# Minibinder substitutions against a phage tail assembly chaperone

The target was a phage tail assembly chaperone from Emergencia timonensis, possibly a single domain of it.

Target sequence: MDDKKKTDLTGLNTSAYEPEAQKKDAEYDLLTALLETAEFKNSEDAITEIDIKRNGRYMFTLHLHPISDADTRRIRKKATTYMPNPNNRKLPPVEKEFNSAKFNSLLIYTASTDEDRKKVWGNRQLMDKLDVTEPWETVDHLLLFGEKMDICDRIMESSGMGEDEESASPEEYVKN

Starting binder: SERERAFRRMLRILRKNGLEEQADYLERRRKTLSPDRLYRLLAYIFFMNRPASEEYREALRKFR

Structure prediction before any mutation:
């Protein structure tokens, strides 16, 4: 940690004079906001609840947290098979096949809270009856394709990965 | 319309790239989804399911 507090934080002496109490208040306010920002994705406030309903009947509720870019890269690797580079075997392997269903299921599983992972996806009695070996495989047995797509969209939105939330206003689409 | 043509182009690209389930779902839900939600799903598929198509990217922008 860097102990050069006051001069490093402001680095800029844009004001030749600034009251010491006012400067400390500004530094504390920024630090508090930064800490809240860093903790948000792990907080209960970041949880998205989604009810699974079939023909109006409630089935169960999922609890989903935001995911990171690193999570998406890890999931993509798991959903991809590779083959040796046909042009030069010393080059990195090339993608052979991407499994979109597996990607989407892994995304939902990864975004699920620890409780949902244990009680829903990794429910031992359920997995035994479904004859699956991995909890993420349970996703396709419980969710319909459309439910998976909707949940994936919501995970991306809550993770700040919505492409055009600022630029894709309803008015822009309604004009046609 | 331009939006309609962009949408149909993206569905064609999805089917050509082995993402037929996504294309069928979007076609069925087209009239029940708001344009904003439809755009987000089309974008999700591009970035996460990767139809590997610059043509899709351009159509996505025109659909917006």
């Amino acid at each position: 940690m860097d102990d050069k507090k006051k001069t490093d934080l402001t680095g800029l002496n844009t004001s030749a004079y600034e009251p010491e109490a006012q400067k400390k208040d500004a530094e504390y306010d920024l630090l508090t906001a930064l800490l809240e920002t860093a903790e948000f994705k792990n907080s209960e406030d970041a949880i998205t609840e989604i009810d699974i309903k079939r023909n109006g009947r409630y089935m169960f509720t999922l609890h989903l947290h935001p995911i990171s870019d690193a999570d998406t890269r890890r999931i993509r690797k798991k959903a991809t098979t590779y083959m040796p580079n046909p042009n030069n075997r010393k080059l990195p392997p090339v993608e052979k096949e991407f499994n979109s269903a597996k990607f989407n299921s892994l995304l939902i599983y990864t975004a699920s809270t620890d409780e949902d992972r244990k009680k829903v996806w990794g429910n031992r009695q359920l997995m035994d009856k479904l004859d699956v070996t991995e909890p993420w495989e349970t996703v396709d047995h419980l969710l319909l394709f459309g439910e998976k797509m909707d949940i994936c969209d919501r995970i991306m939105e809550s993770s700040g990965m919505g492409e055009d939330e600022e630029s894709a206003s309803p008015e822009e689409y309604v004009k046609n | 319309s331009e939006r309609e043509r962009a949408f149909r182009r993206m569905l064609r690209i999805l089917r050509k790239n082995g993402l037929e389930e996504q294309a069928d779902y979007l076609e069925r839900r087209r009239k029940t989804l708001s344009p904003d939600r439809l755009y987000r799903l089309l974008a999700y598929i591009f970035f996460m399911n990767r139809p590997a198509s610059e043509e899709y990217r351009e159509a996505l922008r025109k659909f917006r």

All structures and binding changes here were predicted by computation, not measured.

## Step 1: Glu21Arg/Arg50Asn

Binder Glu21 lay against target Phe145, and binder Arg50 against the like-charged target Arg76. Glu21Arg/Arg50Asn was predicted to weaken binding greatly. No reliable complex emerged, so the cause was unclear, and the starting design remained the reference, the best so far.

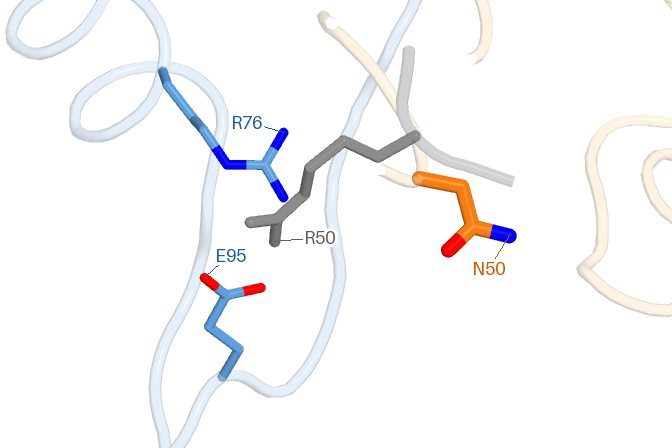
Arg50Asn near target Arg76 and Glu95, with the old side chain gray, the new one orange and target residues blue. Throughout, dashed lines are the polar contacts of just the one model drawn; a bond that most other predictions lack is treated as absent in the text.

## Step 2: Leu41Phe/Ala43Lys

In the binder's third helix, Leu41 contacted target Met149 and Asp153, while Ala43 had no stable partner. On this prediction, Leu41Phe/Ala43Lys would make binding much stronger, and it became the reference.

Phe41 added target Asp150, while Lys43 lay along target Met156 and hydrogen-bonded to the Gly162 backbone. The binder shifted, bringing its Phe47 to target Gly162 and its Met48 to target Leu107. Both larger side chains plausibly extended the interface, though neither was tested alone.

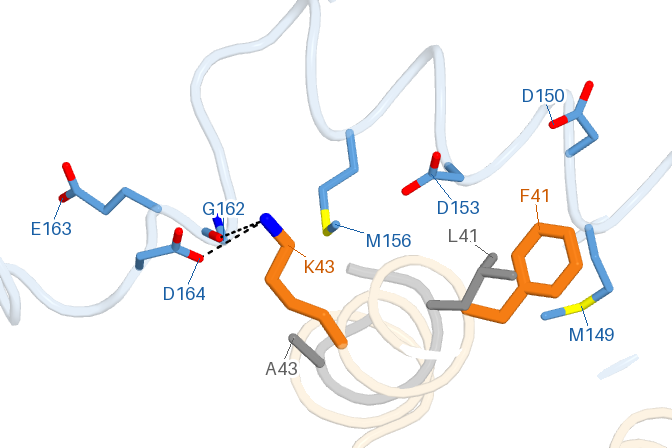
Leu41Phe/Ala43Lys with target Met149, Asp150, Asp153, Met156 and Gly162.

## Step 3: Asn49Met/Arg50Leu

Binder Asn49 touched target Phe98 and hydrogen-bonded to Asn104, with a backbone bond to Arg76, the target residue beside binder Arg50. For the Asn49Met/Arg50Leu variant, predicted binding strength fell.

Met49 touched target Phe98 and Ser100 without those hydrogen bonds, Leu50 had no lasting contact, and binder Met48 left target Leu107. Losing the Asn49 amide was a plausible cost, since methionine cannot replace its polar pairing.

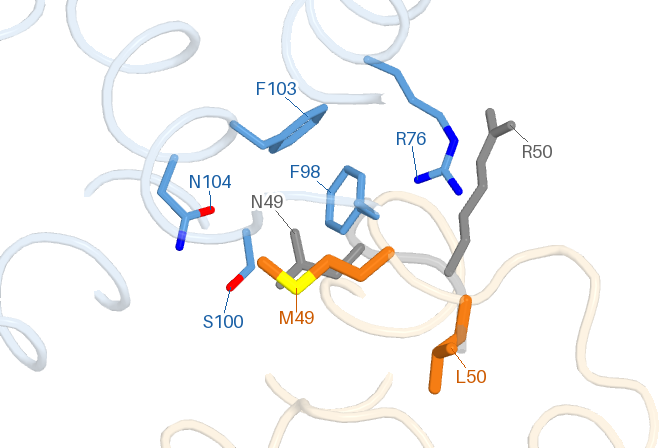
Asn49Met/Arg50Leu with target Arg76, Phe98, Ser100 and Asn104.

## Step 4: Gln22Glu/Pro35Ile

Gln22, in the binder's second helix, hydrogen-bonded to target Ser100 and touched Phe145; binder Pro35 had no regular partner. The calculation for Gln22Glu/Pro35Ile gave weaker binding.

Glu22 kept the same contacts and Ile35 made none. However, the binder moved, separating its Lys43 from target Met156 and its Met48 from target Leu107 and Met161. Replacing a rigid proline may have disturbed the third helix.

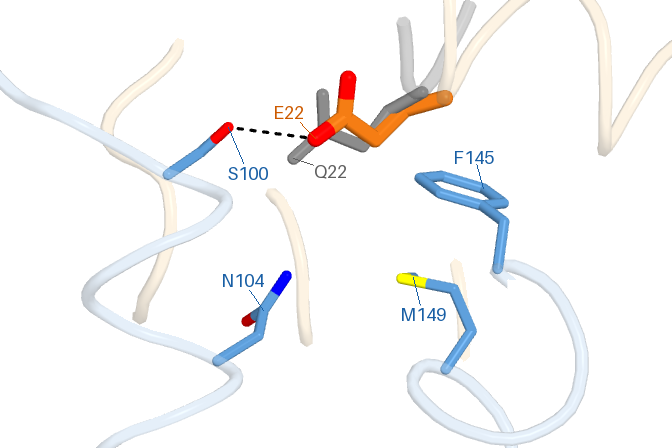
Gln22Glu with target Ser100, Asn104, Phe145 and Met149.

## Step 5: Leu19Met/Pro35Ile

Leu19, in a binder loop, grazed target Ser100, and binder Pro35 again lacked a partner. Leu19Met/Pro35Ile was predicted to weaken binding sharply.

Met19 only brushed target Phe98, and Ile35 stayed unengaged. In the shifted complex, binder Phe47 lost target Gly162 and binder Met48 lost target Leu107, again suggesting an indirect effect on the third helix.

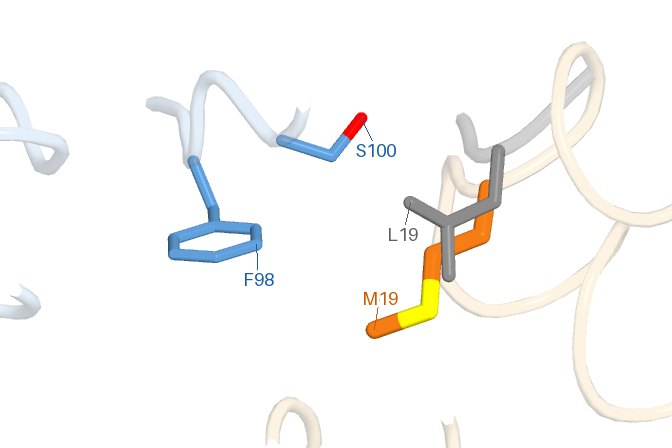
Leu19Met with target Phe98 and Ser100.

## Step 6: Gln22Glu/Arg50Leu

Binder Gln22 contacted target Ser100 and Phe145, while binder Arg50 sat against target Arg76. On this prediction, Gln22Glu/Arg50Leu would make binding stronger, and it became the reference.

Glu22 preserved its contacts and Leu50 made no steady one. As the binder shifted, its Phe47 gained target Met156 and its Phe41 left target Asp153. Relief of repulsion from Arg76 may have helped, although credit could not be divided. Both substitutions had appeared in unfavorable pairs, casting suspicion on their earlier partners, Asn49Met and Pro35Ile.

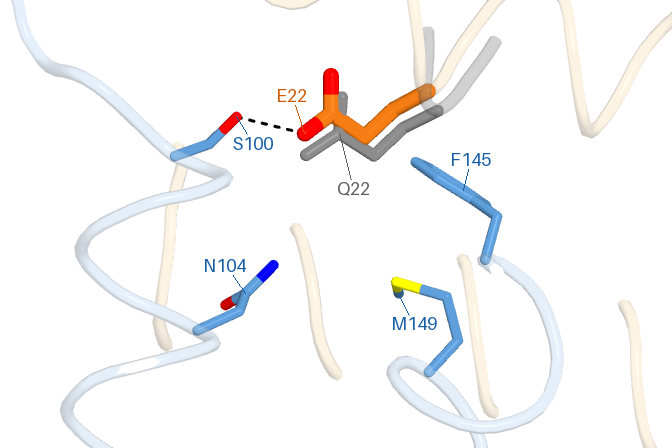
Gln22Glu beside target Ser100, Asn104, Phe145 and Met149.

## Step 7: Leu19Met/Pro35Ile

This pair was repeated on the new reference, where binder Leu19 still skimmed target Ser100 and binder Pro35 had no partner. For this variant, the modelled strength of binding declined.

Met19 now lay against target Phe98 and Ser100, and binder Pro51 reached target Arg76. But the shift cost binder Met48 its contact with target Met156, and binder Asn49 its hydrogen bond to target Asn104. Gains at the edge apparently did not offset these central losses.

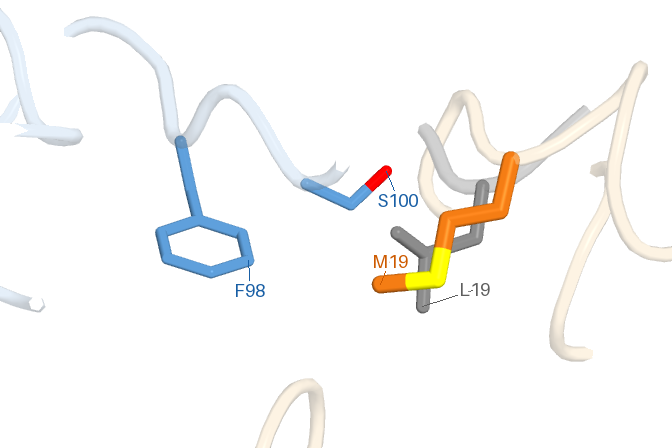
Leu19Met beside target Phe98 and Ser100.

## Step 8: Met48Val/Arg57Lys

Binder Met48 nestled among target Phe103, Leu107, Met156 and Met161, while Arg57, in the binder's fourth helix, grazed target Glu166. The calculation for Met48Val/Arg57Lys gave much weaker binding.

Val48 kept the backbone bond to target Arg76 but touched only Phe98 and Phe103. Lys57 had no stable contact, and the shifted binder lost its Asn49 bond to target Asn104. Valine was probably too short to fill this hydrophobic pocket.

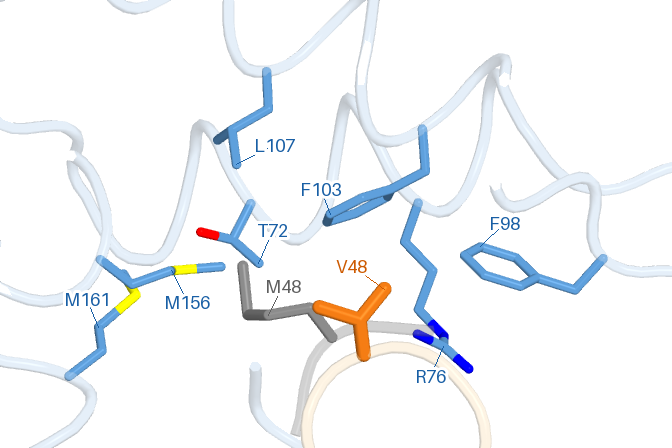
Met48Val with target Phe98, Phe103, Leu107, Met156 and Met161.

## Step 9: Tyr25Arg/Phe41Arg

Binder Tyr25 covered target Phe145 and Gly146, and binder Phe41 covered Met149 and Asp150 on the same target helix. Tyr25Arg/Phe41Arg was predicted to weaken binding severely. No dependable binding mode was found. Despite the nearby aspartate, charged side chains probably suited this largely nonpolar patch poorly.

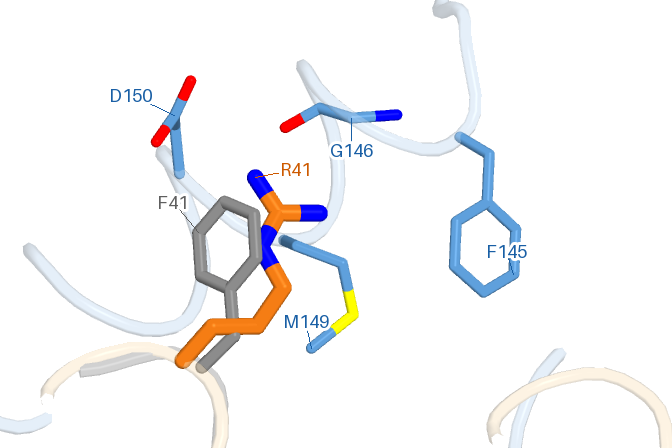
Phe41Arg laid onto the reference pose, with target Phe145, Gly146, Met149 and Asp150.

## Step 10: Arg40Phe/Phe41Tyr

Binder Arg40 formed a salt bridge with target Asp153, and binder Phe41 touched target Met149 and Asp150. On this prediction, Arg40Phe/Phe41Tyr would make binding far weaker. The binder could not be placed with confidence. Losing the salt bridge, accommodating a new hydroxyl, or both could have been responsible.

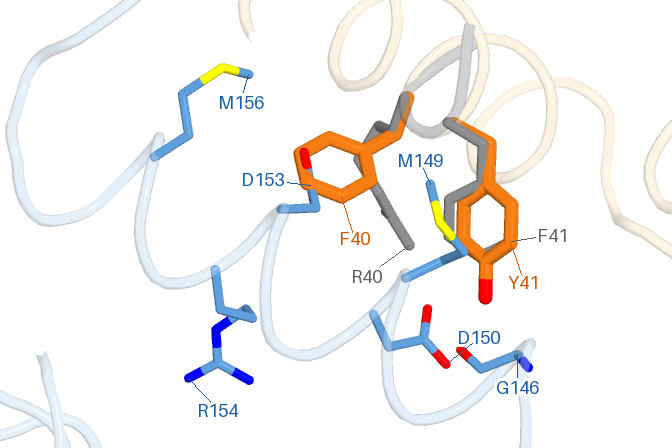
Arg40Phe/Phe41Tyr laid onto the reference pose, with target Met149, Asp150 and Asp153.

## Step 11: Tyr25Phe/Tyr44Glu

Binder Tyr25 rested on target Phe145 and Gly146. Binder Tyr44 hydrogen-bonded to target Asn104 and sat among Leu107, Met149, Cys152 and Met156. For the Tyr25Phe/Tyr44Glu variant, predicted binding strength dropped steeply.

No trustworthy complex resulted. Tyr44Glu seemed the likelier cause, since it put a charge in a mostly hydrophobic site, whereas Tyr25Phe retained its ring.

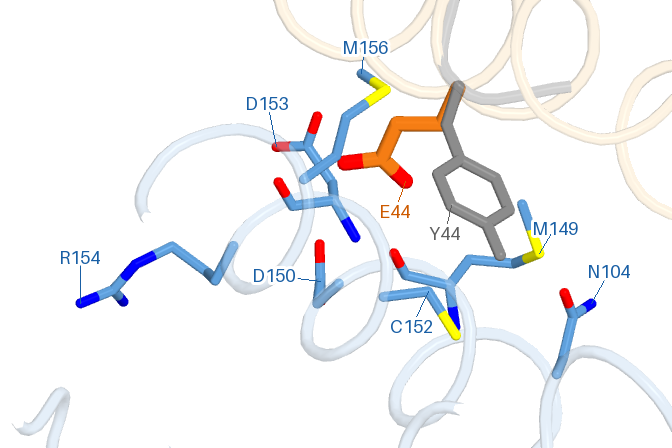
Tyr44Glu laid onto the reference pose, with target Asn104, Met149, Cys152 and Met156.

## Step 12: Lys43Phe/Arg57Thr

Binder Lys43 lay along target Met156, and binder Arg57 brushed target Glu166. The calculation for Lys43Phe/Arg57Thr gave far weaker binding, with no reliable placement. The earlier contacts did not explain so large a loss, though both substitutions removed positive charge near an acidic stretch of the target.

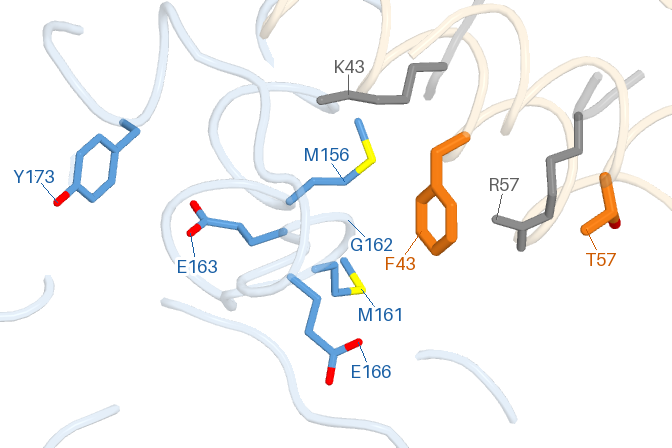
Lys43Phe/Arg57Thr with target Met156, Gly162, Glu163 and Glu166.

## Step 13: Glu21Asp/Glu22Ala

Binder Glu21 and Glu22 both touched target Phe145, and Glu22 hydrogen-bonded to target Ser100. Glu21Asp/Glu22Ala was predicted to weaken binding greatly.

Asp21 still touched Phe145, but Ala22 hardly reached it and lacked the hydrogen bond. Binder Ile45 also lost target Met149, and binder Asn49 its bond to target Asn104. Shortening both side chains may have loosened the neighboring interface.

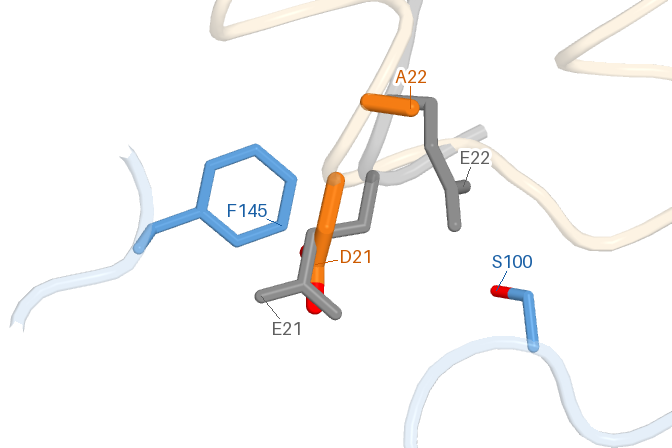
Glu21Asp/Glu22Ala with target Ser100 and Phe145.

## Step 14: Tyr44Gln/Arg61Tyr

Binder Tyr44 occupied the site between target Asn104 and Met156, while binder Arg61 had no consistent partner. On this prediction, Tyr44Gln/Arg61Tyr would make binding much weaker, and the binder's position became uncertain. Neutral glutamine fared as poorly as glutamate, suggesting that the site needed the ring's bulk, although both came with a second substitution.

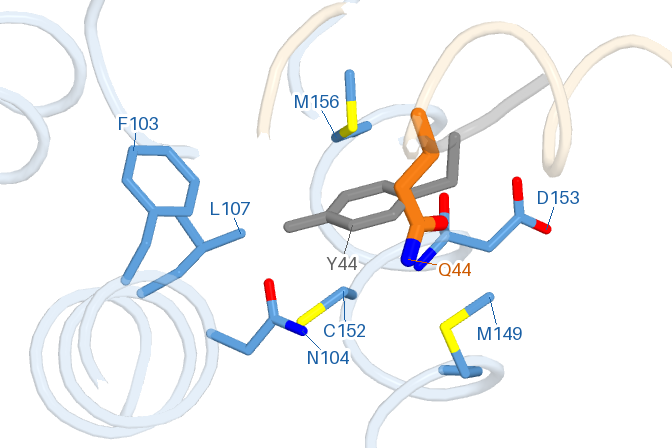
Tyr44Gln with target Asn104, Leu107, Met149, Cys152 and Met156.

## Step 15: Arg9Lys/Asn49Val

Arg9, in the binder's first helix, made no lasting contact; binder Asn49 touched target Phe98 and hydrogen-bonded to Asn104. For the Arg9Lys/Asn49Val variant, computed binding strength fell sharply.

Lys9 remained unengaged. Val49 kept Phe98 and made a backbone bond to target Arg76, but lost Asn104, against which binder Tyr44 also stopped packing. New contacts from binder Lys43 to target Glu166 and binder Met48 to target Thr72 did not compensate. As in step 3, the amide appeared to matter.

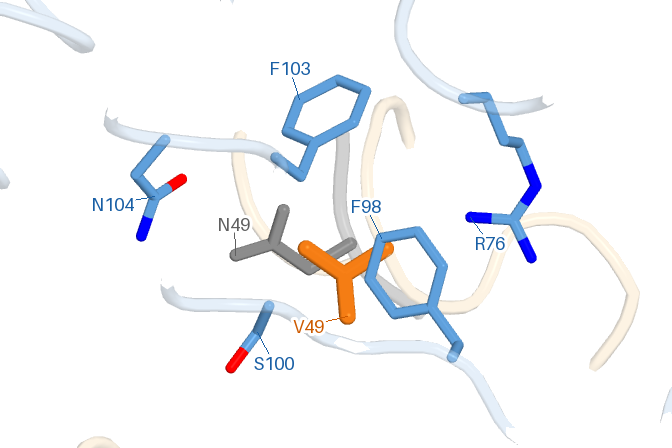
Asn49Val with target Arg76, Phe98, Ser100 and Asn104.

## Step 16: Leu19Ile/Phe41Leu

Binder Leu19 grazed target Ser100, and binder Phe41 contacted target Met149 and Asp150. The calculation for Leu19Ile/Phe41Leu gave essentially unaltered binding, and the reference was kept.

Ile19 settled against Ser100, while Leu41 retained only Met149. Binder Glu22 gained target Asn104 and Met149, binder Arg37 packed against target Asp150, and binder Ile45 lost Met149. These changes may have balanced out, so a ring at position 41 seemed dispensable here.

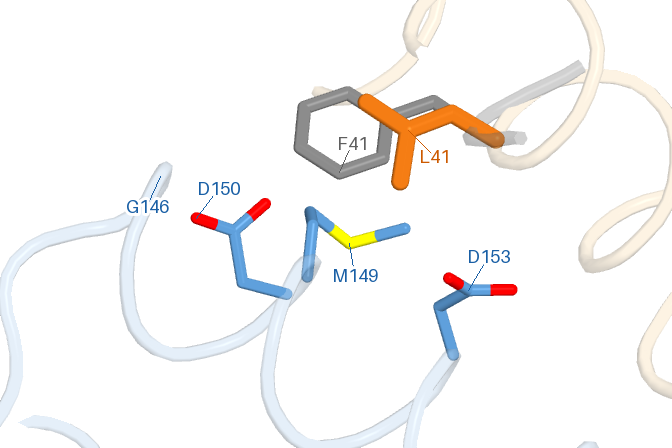
Phe41Leu with target Gly146, Met149, Asp150 and Asp153.

## Step 17: Glu22Ser/Arg57Gln

Binder Glu22 contacted target Ser100 and Phe145, and binder Arg57 skimmed target Glu166. Glu22Ser/Arg57Gln was predicted to leave binding about the same, so the reference stood.

Ser22 lost the hydrogen bond and only brushed Phe145, Gln57 had no steady partner, and binder Leu19 closed onto Ser100. Neither original side chain seemed essential, pointing toward Glu21Asp in step 13 and the substitutions at 48 and 43 in steps 8 and 12.

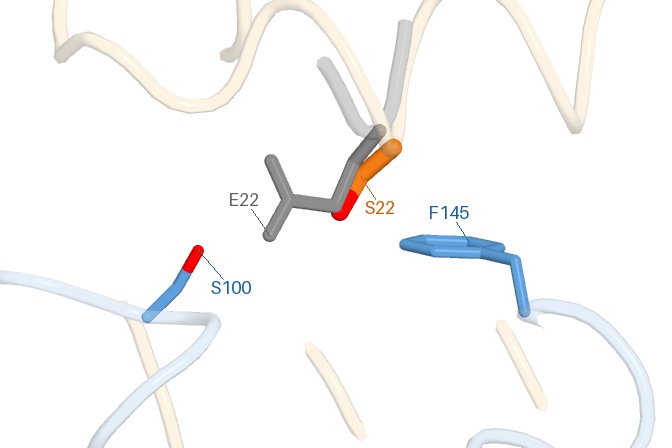
Glu22Ser with target Ser100 and Phe145.

## Final design

The best design came from step 6 and carried Gln22Glu/Leu41Phe/Ala43Lys/Arg50Leu. It had a confidently modelled interface and was predicted to bind much more strongly than the start.

Final binder: SERERAFRRMLRILRKNGLEEEADYLERRRKTLSPDRLYRFLKYIFFMNLPASEEYREALRKFR

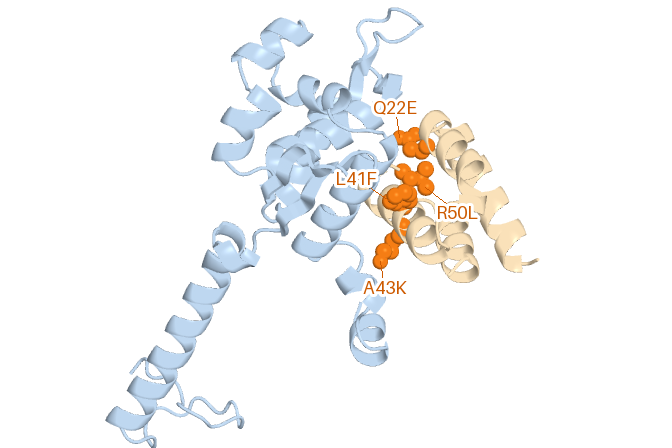
The final complex, with the target pale blue, the binder pale orange and side chains that differ from the start as orange spheres.

## What the predictions favored

The binder's third helix carried most of the interface. The predictions favored tyrosine at 44 and a long hydrophobic side chain at 48, filling the target surface around Phe103, Leu107, Met149 and Met156, with asparagine at 49 bonding to target Asn104. Position 41 suited phenylalanine or leucine over target Met149, with binder Ile45 and Phe47 adding nonpolar contact.

Around this core, the favored binder had Arg37 and Arg40 paired with target Asp150 and Asp153, Lys43 along target Met156, and an uncharged residue at 50 near target Arg76. Binder Glu21 and Tyr25 covered target Phe145, while positions 22 and 57 tolerated some change.

Since substitutions always came in pairs, individual preferences were inferred. The predictions argued against smaller polar residues at 44, a short one at 48, nonpolar ones at 49, aromatics at 40 or 43, arginine at 25 or 41, tyrosine at 41, and replacing Glu21 or Pro35.